# Shaping a nanobody against a TusA family sulfurtransferase

Our target is a TusA family sulfurtransferase from Betaproteobacteria: MIEANLVVDASNKTCPLPVLYAKKALQTLSVNDTLLIICTDLKAEDDLKNFCKKKGHLYVSGELKDDKLFIILKKC

Our starting binder is a nanobody of 116 residues: EVKLVESGGGLVQPGGSLRLSCAASGSIFLPRAMGWYRQTPGKQRDLVADITVLGRTNYGDSVKGRFTISRDNTKNTVYLQMNSLKPEDTAVYYCYGSLTRRTTYWGQGTQVTVSS

Structure prediction before any mutation:
Amino acid sequence: MIEANLVVDASNKTCPLPVLYAKKALQTLSVNDTLLIICTDLKAEDDLKNFCKKKGHLYVSGELKDDKLFIILKKC
Amino acid sequence: EVKLVESGGGLVQPGGSLRLSCAASGSIFLPRAMGWYRQTPGKQRDLVADITVLGRTNYGDSVKGRFTISRDNTKNTVYLQMNSLKPEDTAVYYCYGSLTRRTTYWGQGTQVTVSS
Repeated sequence: MIEANLVVDASNKTCPLPVLYAKKALQTLSVNDTLLIICTDLKAEDDLKNFCKKKGHLYVSGELKDDKLFIILKKC
Repeated sequence: EVKLVESGGGLVQPGGSLRLSCAASGSIFLPRAMGWYRQTPGKQRDLVADITVLGRTNYGDSVKGRFTISRDNTKNTVYLQMNSLKPEDTAVYYCYGSLTRRTTYWGQGTQVTVSS
């Protein structure tokens, strides 16, 4: 498992909350820091990929485990 | 700001058990690690146990095999089951949460006393 600089729990949150949480978390991070965001809404993966593309951040990975998506983003 | 609220301390006889709880509130962020340090007067805080958001545990040598740490991320709460308590375990137990590599939050401490 990649160790993240910050962790956000977006379990049981649906659009637009996972992206809003990621945006807020990334604002507190330095360039090259990583964010682990935990989601249960499977659509959040595509939403976060689009968010990263639009804002210039990196979508590093997404892993489904126990009905939760563990998503790693990197601030760029 | 993250707030840590400990509970579960007290007085217990040697060989007894206690369960500590620590709840983190005030943020959408989960601490990367949560756990306990303990301190006796005049000494530095020593690691008792911690646990990461993904469930990896770490124990101090003196408590390994007697204490069990667990974590419920949905409640942002960490638990320490302390079994086979000894007088040497008497200390103030401080919950901590490591939010980032540079940001650590501490609880106010709860007294655990193991005495006949």

The site we will look at includes the target's N-terminal loop, Met1 to Asn5, and the strand that follows, Leu6 to Asp9. Nearby are a helix bearing Tyr21, Lys24, Ala25 and Thr28, and further strands bearing Leu36, Ile38, Lys65, Lys68 and Phe70.

Every structure and every shift in binding here comes from computation, and none from measurement. Residues are numbered sequentially along each chain, with no antibody scheme. We build each mutant on the best design so far, the baseline, and compare the two.

## 1. p.Leu99Ile + p.Arg101Asn

We begin in CDR3, exchanging a leucine for its isomer and an arginine for a neutral amide. The starting design has no reliable placement on the target, so we cannot say what either old residue touches.

The mutant ranks about the same, and the baseline stays. Ile99 only grazes the target's Asn5 and Leu6, and Asn101 finds no lasting partner, which probably leaves too little contact to matter.

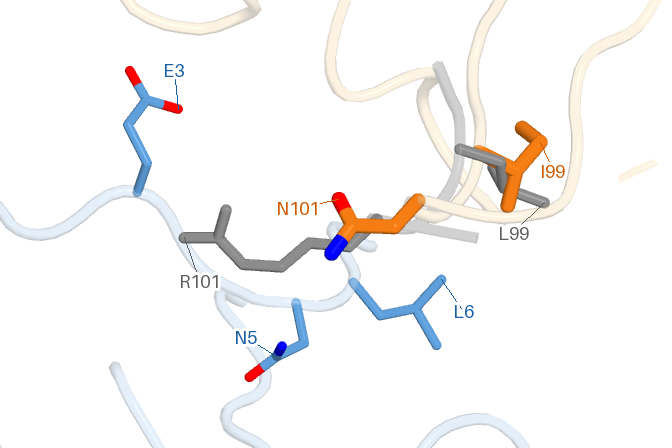
The swaps p.Leu99Ile + p.Arg101Asn, with old side chains in gray, new ones in orange, and target Glu3, Asn5 and Leu6 in blue. Throughout, dashed lines are the polar contacts of just the one model drawn; some don't hold up in repeat predictions, and the text doesn't count them.

## 2. p.Ala33Ile

Next, a small CDR1 alanine with no known contacts becomes a bulkier isoleucine. The calculation is essentially indifferent, so we keep alanine. The nanobody still has no settled position, leaving us no contacts to interpret.

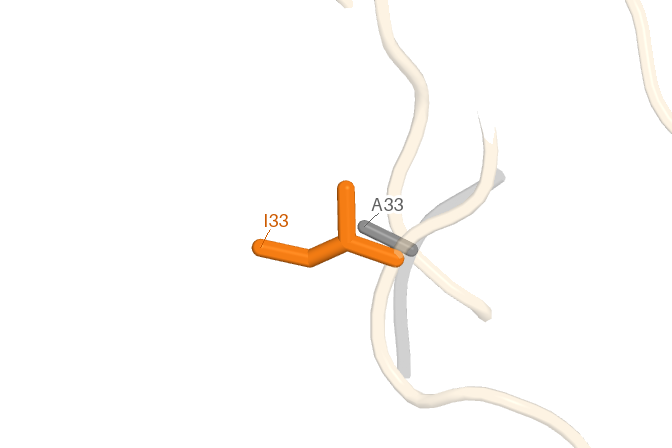
The swap p.Ala33Ile, with no target residue near enough to draw.

## 3. p.Arg32Gln + p.Leu54Asp

Still without a trustworthy pose, we remove a positive charge from CDR1 and replace a CDR2 leucine with an acid. This mutant ranks worse and is dropped. Its placement is also uncertain, so we cannot explain the loss or assign it to either swap.

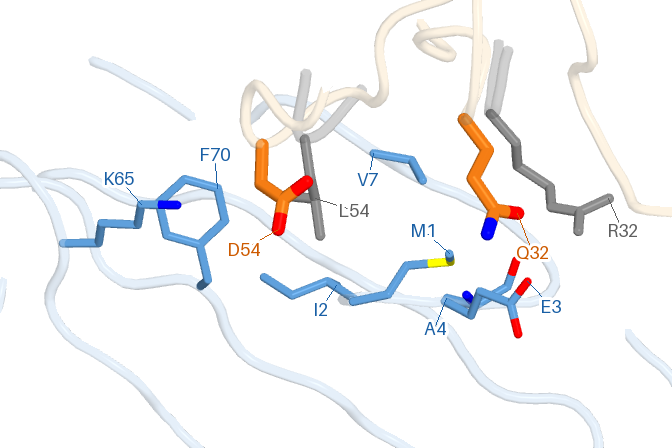
The swaps p.Arg32Gln + p.Leu54Asp, with target Met1 to Ala4, Val7, Lys65 and Phe70.

## 4. p.Phe29Tyr + p.Leu30Ile

Now two CDR1 neighbors change, neither with contacts we can yet assign. One gains a hydroxyl, and the other branches closer to the backbone.

The modelled interface improves, and both swaps enter the baseline. We now have a defined pose. Tyr29 rests against the target's Leu6, Val8 and Ala25, between strand and helix. Ile30 lies against target Val7 and Asp9, and its backbone hydrogen bonds to that of Val7. Isoleucine suits extended backbones, which may encourage this strand-like pairing, but the swaps arrive together and the credit belongs to the pair.

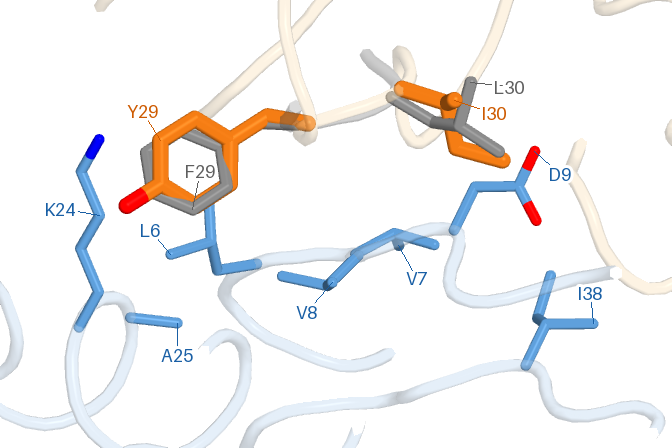
The swaps p.Phe29Tyr + p.Leu30Ile, with target Leu6 to Asp9, Lys24, Ala25 and Ile38.

## 5. p.Val53Leu

In CDR2, Val53 touches the target's Val7, and leucine lengthens it by a carbon. By the model, the mutant is less likely to bind, so valine stays.

Leu53 still reaches Val7, but the binder's Arg32 loses that same partner, and its Leu54 comes away from target Phe70. The larger side chain seems to displace the residues around it.

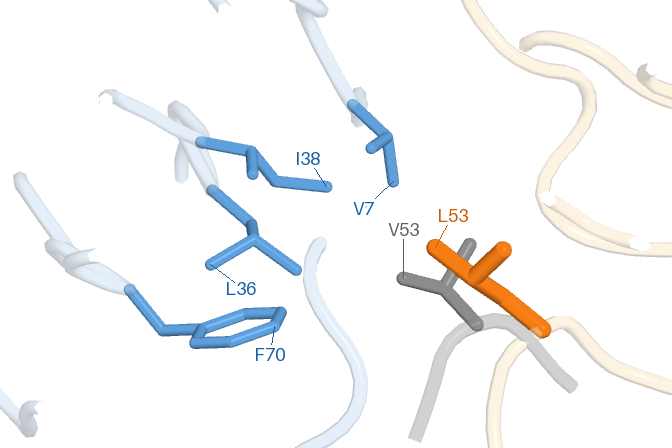
The swap p.Val53Leu, with target Val7, Leu36, Ile38 and Phe70.

## 6. p.Arg32Asn

Arg32 in CDR1 leans on the target's Val7 and hydrogen bonds to the backbone of its Ala4. What happens with a short, neutral asparagine?

The calculation favors it, and we carry it forward. Asn32 contacts target Ile2 and hydrogen bonds to the backbone of Glu3 and Ala4. CDR2 adjusts too: Thr52 and Arg56 meet target Met1 as Leu54 leaves it, and Val53 reaches target Glu3. A compact amide that both donates and accepts hydrogen bonds plausibly fits the N-terminal loop more closely.

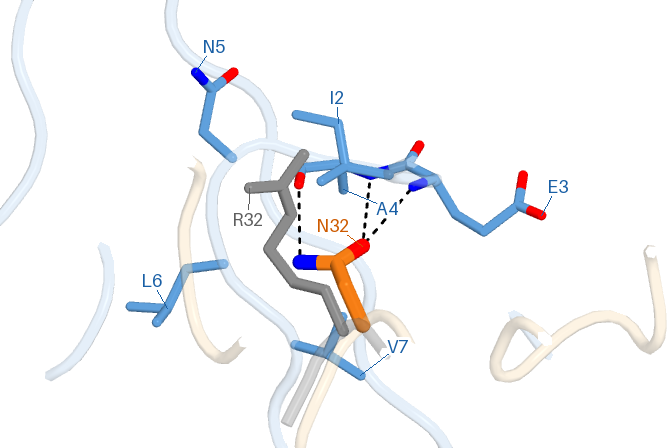
The swap p.Arg32Asn, with target residues Ile2 through Val7.

## 7. p.Ile28Phe

Ile28 in CDR1 touches the target's Tyr21 and shares a backbone hydrogen bond with its Asp9. Here it becomes an aromatic phenylalanine.

The mutant ranks better and becomes our baseline. Phe28 sits against target Val8, Tyr21 and Lys24, although the bond to Asp9 is gone. Broader coverage of the strand and helix apparently outweighs that loss.

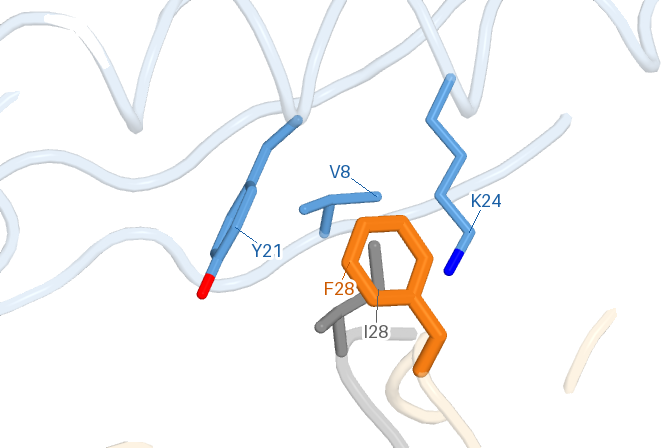
The swap p.Ile28Phe, with target Val8, Tyr21 and Lys24.

## 8. p.Tyr29Asp

Recall that Tyr29 covers the target's Leu6, Val8 and Ala25. We replace it with a short, charged aspartate.

The modelled interface deteriorates sharply, and we keep tyrosine. Asp29 merely brushes target Leu6, Val7 and Val8, and a new contact between binder Asn32 and Val7 does not compensate. The likely cost is taking a ring off a nonpolar patch and offering it a charge that prefers water.

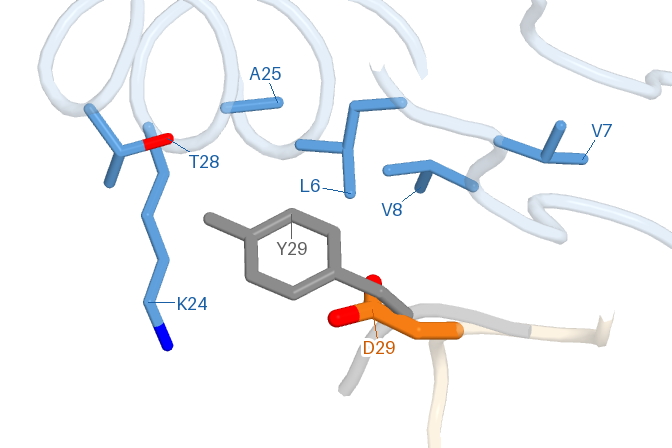
The swap p.Tyr29Asp, with target Leu6 to Val8, Lys24, Ala25 and Thr28.

## 9. p.Tyr29Phe

On that same patch, Tyr29 now loses only its hydroxyl. The ranking hardly moves, so the baseline is unchanged.

Phe29 holds on to target Leu6 and Ala25, though not Val8, suggesting that the ring does most of the work. This also hints that Ile30 matters in mutant 4, although the surrounding sequence now differs.

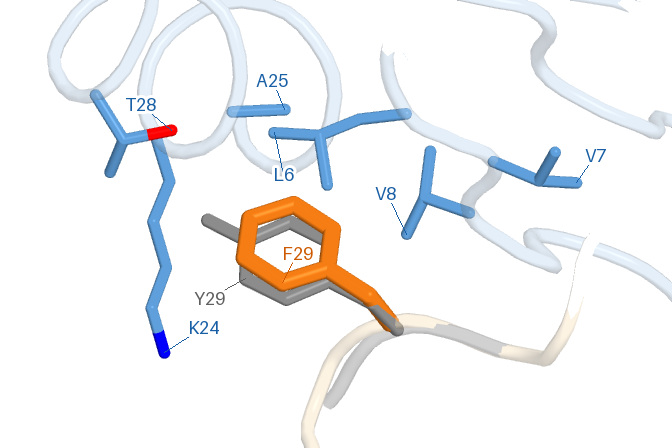
The swap p.Tyr29Phe, with target Leu6 to Val8, Lys24, Ala25 and Thr28.

## 10. p.Arg56Tyr

Over in CDR2, Arg56 lies against the target's Met1 and forms a salt bridge with its Glu3. Tyrosine offers bulk without charge.

The calculation strongly disfavors this swap, and arginine stays. Tyr56 still touches Met1, but the salt bridge disappears. The binder's Thr52 and Asn32 also lose their hydrogen bonds to Glu3, and Asn32 shifts from target Ile2 to Val7. Arginine may therefore hold Glu3 in place for a wider polar network.

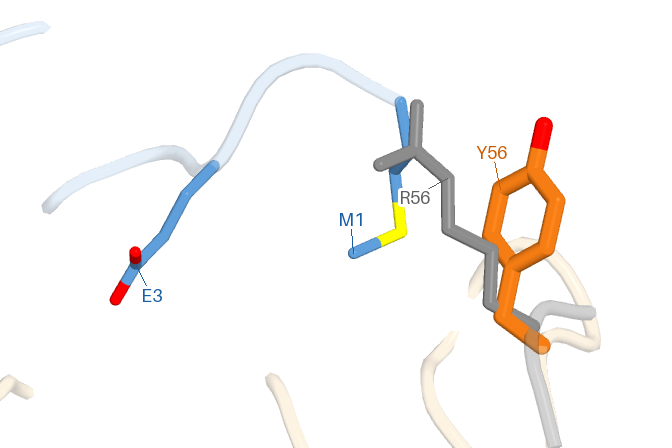
The swap p.Arg56Tyr, with target Met1 and Glu3.

## 11. p.Tyr29Glu

We return to Tyr29, on the target's Leu6, Val8 and Ala25, with glutamate, which reaches farther than aspartate.

This mutant is far less likely to bind, by the model, and we set it aside. Of those partners, Glu29 keeps only Leu6. Elsewhere, binder Phe28 gains a backbone hydrogen bond to target Asp9, and binder Asn32 meets target Val7, without rescuing the design. With both acids faring badly and both rings faring alike, the patch appears to want a large, uncharged surface.

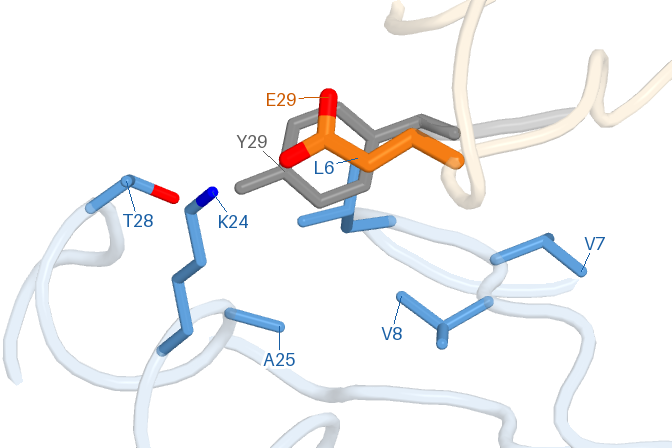
The swap p.Tyr29Glu, with target Leu6 to Val8, Lys24, Ala25 and Thr28.

## 12. p.Asn32Ile

Asn32 touches the target's Ile2 and hydrogen bonds to its backbone at Glu3 and Ala4. Isoleucine is roughly similar in size, but nonpolar.

The mutant ranks far worse, so we retain asparagine. The nanobody can no longer be placed with confidence. Isoleucine's side chain cannot make those hydrogen bonds, which probably help to fix the pose.

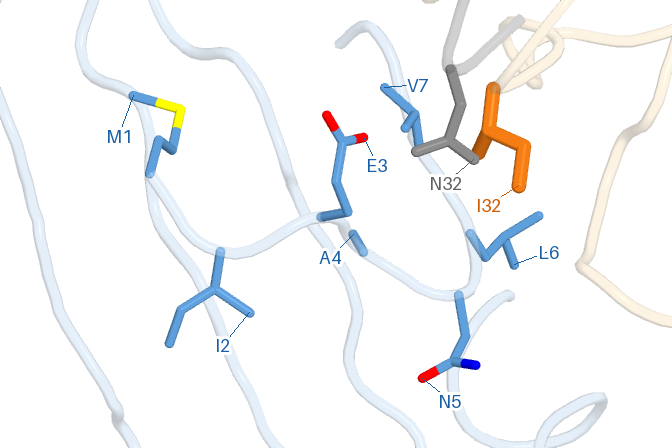
The swap p.Asn32Ile, with target residues Met1 through Val7.

## 13. p.Ile30Tyr

Ile30 pairs its backbone with the target's Val7 and lies against both Val7 and Asp9. We put a tyrosine there.

The modelled interface deteriorates, and isoleucine remains. Yet Tyr30 preserves those interactions and even reaches target Ile38. The contacts do not explain this result, and they remind us that touching more of the target need not help.

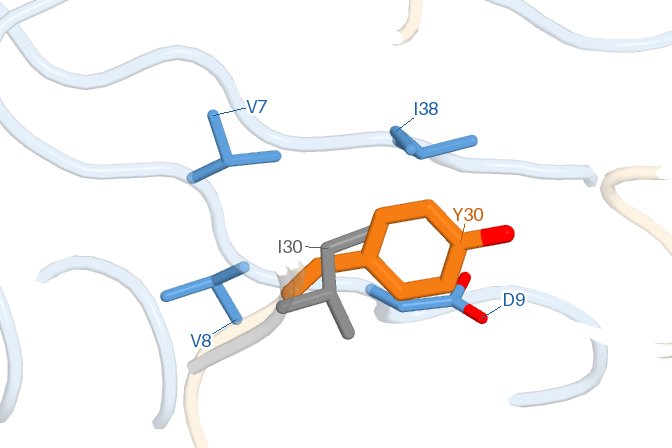
The swap p.Ile30Tyr, with target Val7, Val8, Asp9 and Ile38.

## 14. p.Phe28Pro

Phe28, spanning the target's Val8, Tyr21 and Lys24, becomes proline. This mutant is disfavored by the calculation and goes no further.

Pro28 only skims target Val8 and Asp9, and the helix contacts vanish. Shorter reach is the probable cause, though proline's constrained backbone may contribute.

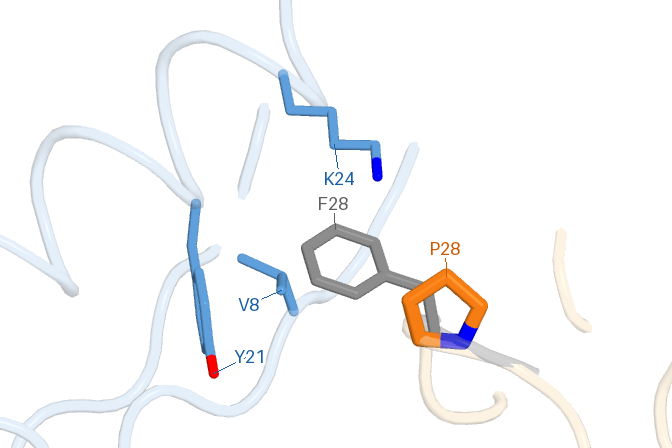
The swap p.Phe28Pro, with target Val8, Tyr21 and Lys24.

## 15. p.Leu99Tyr

Back in CDR3, Leu99 makes only glancing contact with the target's Asn5. We exchange it for tyrosine.

By the model, this mutant is more likely to bind, and it becomes the baseline. Tyr99 itself still just grazes Asn5, while the binder's framework residue Asn73 gains a contact with target Ile38. The benefit may be indirect, perhaps a small shift in pose, since the local contacts do not account for it.

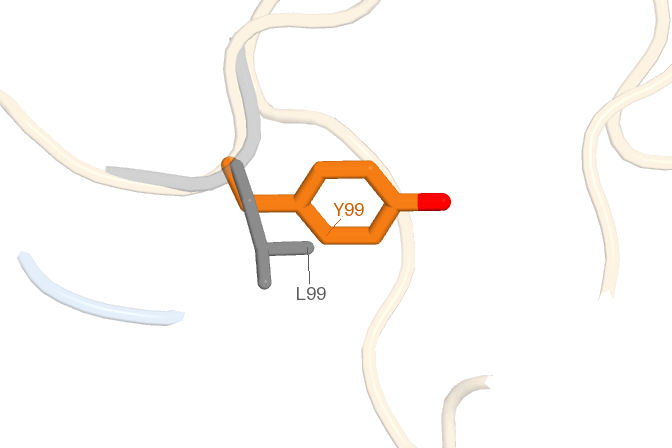
The swap p.Leu99Tyr, with no target residue near enough to draw.

## 16. p.Arg56Asn

In this baseline, Arg56 still forms its salt bridge with the target's Glu3. Asparagine is polar too, but shorter and neutral.

The mutant ranks worse, so we keep arginine. Asn56 hydrogen bonds to Glu3, and binder Tyr29 picks up target Val7. A neutral hydrogen bond seems to be only a partial substitute for the charged pair, consistent with the larger loss for tyrosine, which makes neither.

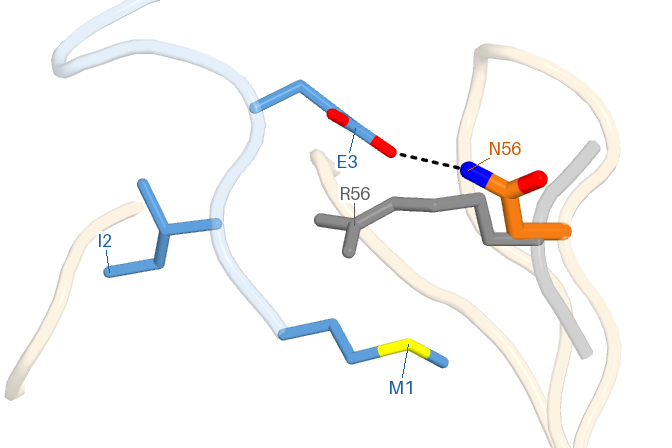
The swap p.Arg56Asn, with target Met1, Ile2 and Glu3.

## What this target wants from a binder

Our best design is mutant 15, carrying p.Ile28Phe + p.Phe29Tyr + p.Leu30Ile + p.Arg32Asn + p.Leu99Tyr. It ranks far better than the start, and its interface is predicted with confidence.

Here is its sequence: EVKLVESGGGLVQPGGSLRLSCAASGSFYIPNAMGWYRQTPGKQRDLVADITVLGRTNYGDSVKGRFTISRDNTKNTVYLQMNSLKPEDTAVYYCYGSYTRRTTYWGQGTQVTVSS

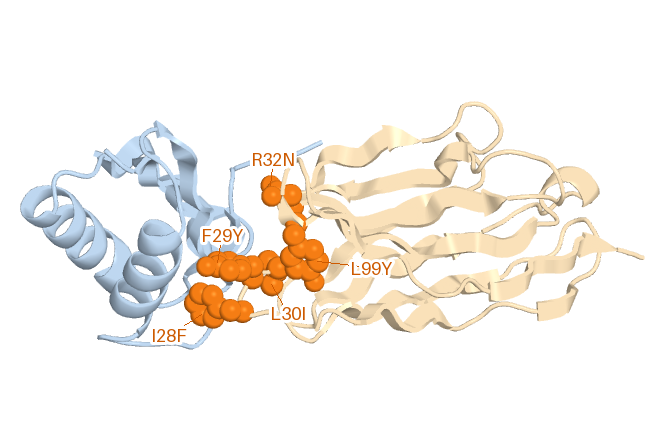
The whole final complex, with the target in pale blue, the binder in pale orange, and side chains that differ from the start as orange spheres.

The predictions favor an interface carried by CDR1 and CDR2. In CDR1, they favor aromatic rings at 28 and 29, covering the surface between the target's first strand and helix. They prefer isoleucine at 30, where the backbone pairs with target Val7, and a short asparagine at 32 to hydrogen bond with the target's N-terminal backbone.

In CDR2, they favor a compact valine at 53 and a positive arginine at 56, which joins Thr52 in engaging target Glu3. Binder Leu54 meets target Glu3, Leu36, Lys65 and Phe70, while framework Asn73 and Thr74 reach target Ile38 and Lys68 respectively, though no mutant isolates these roles. In CDR3, tyrosine is preferred at 99, for reasons that remain unclear.

The predictions steer us away from acids at 29, proline at 28, a nonpolar isoleucine at 32 and loss of the charge at 56. They also discourage the extra bulk of tyrosine at 30 or leucine at 53, even though each keeps its hold on the target's strand.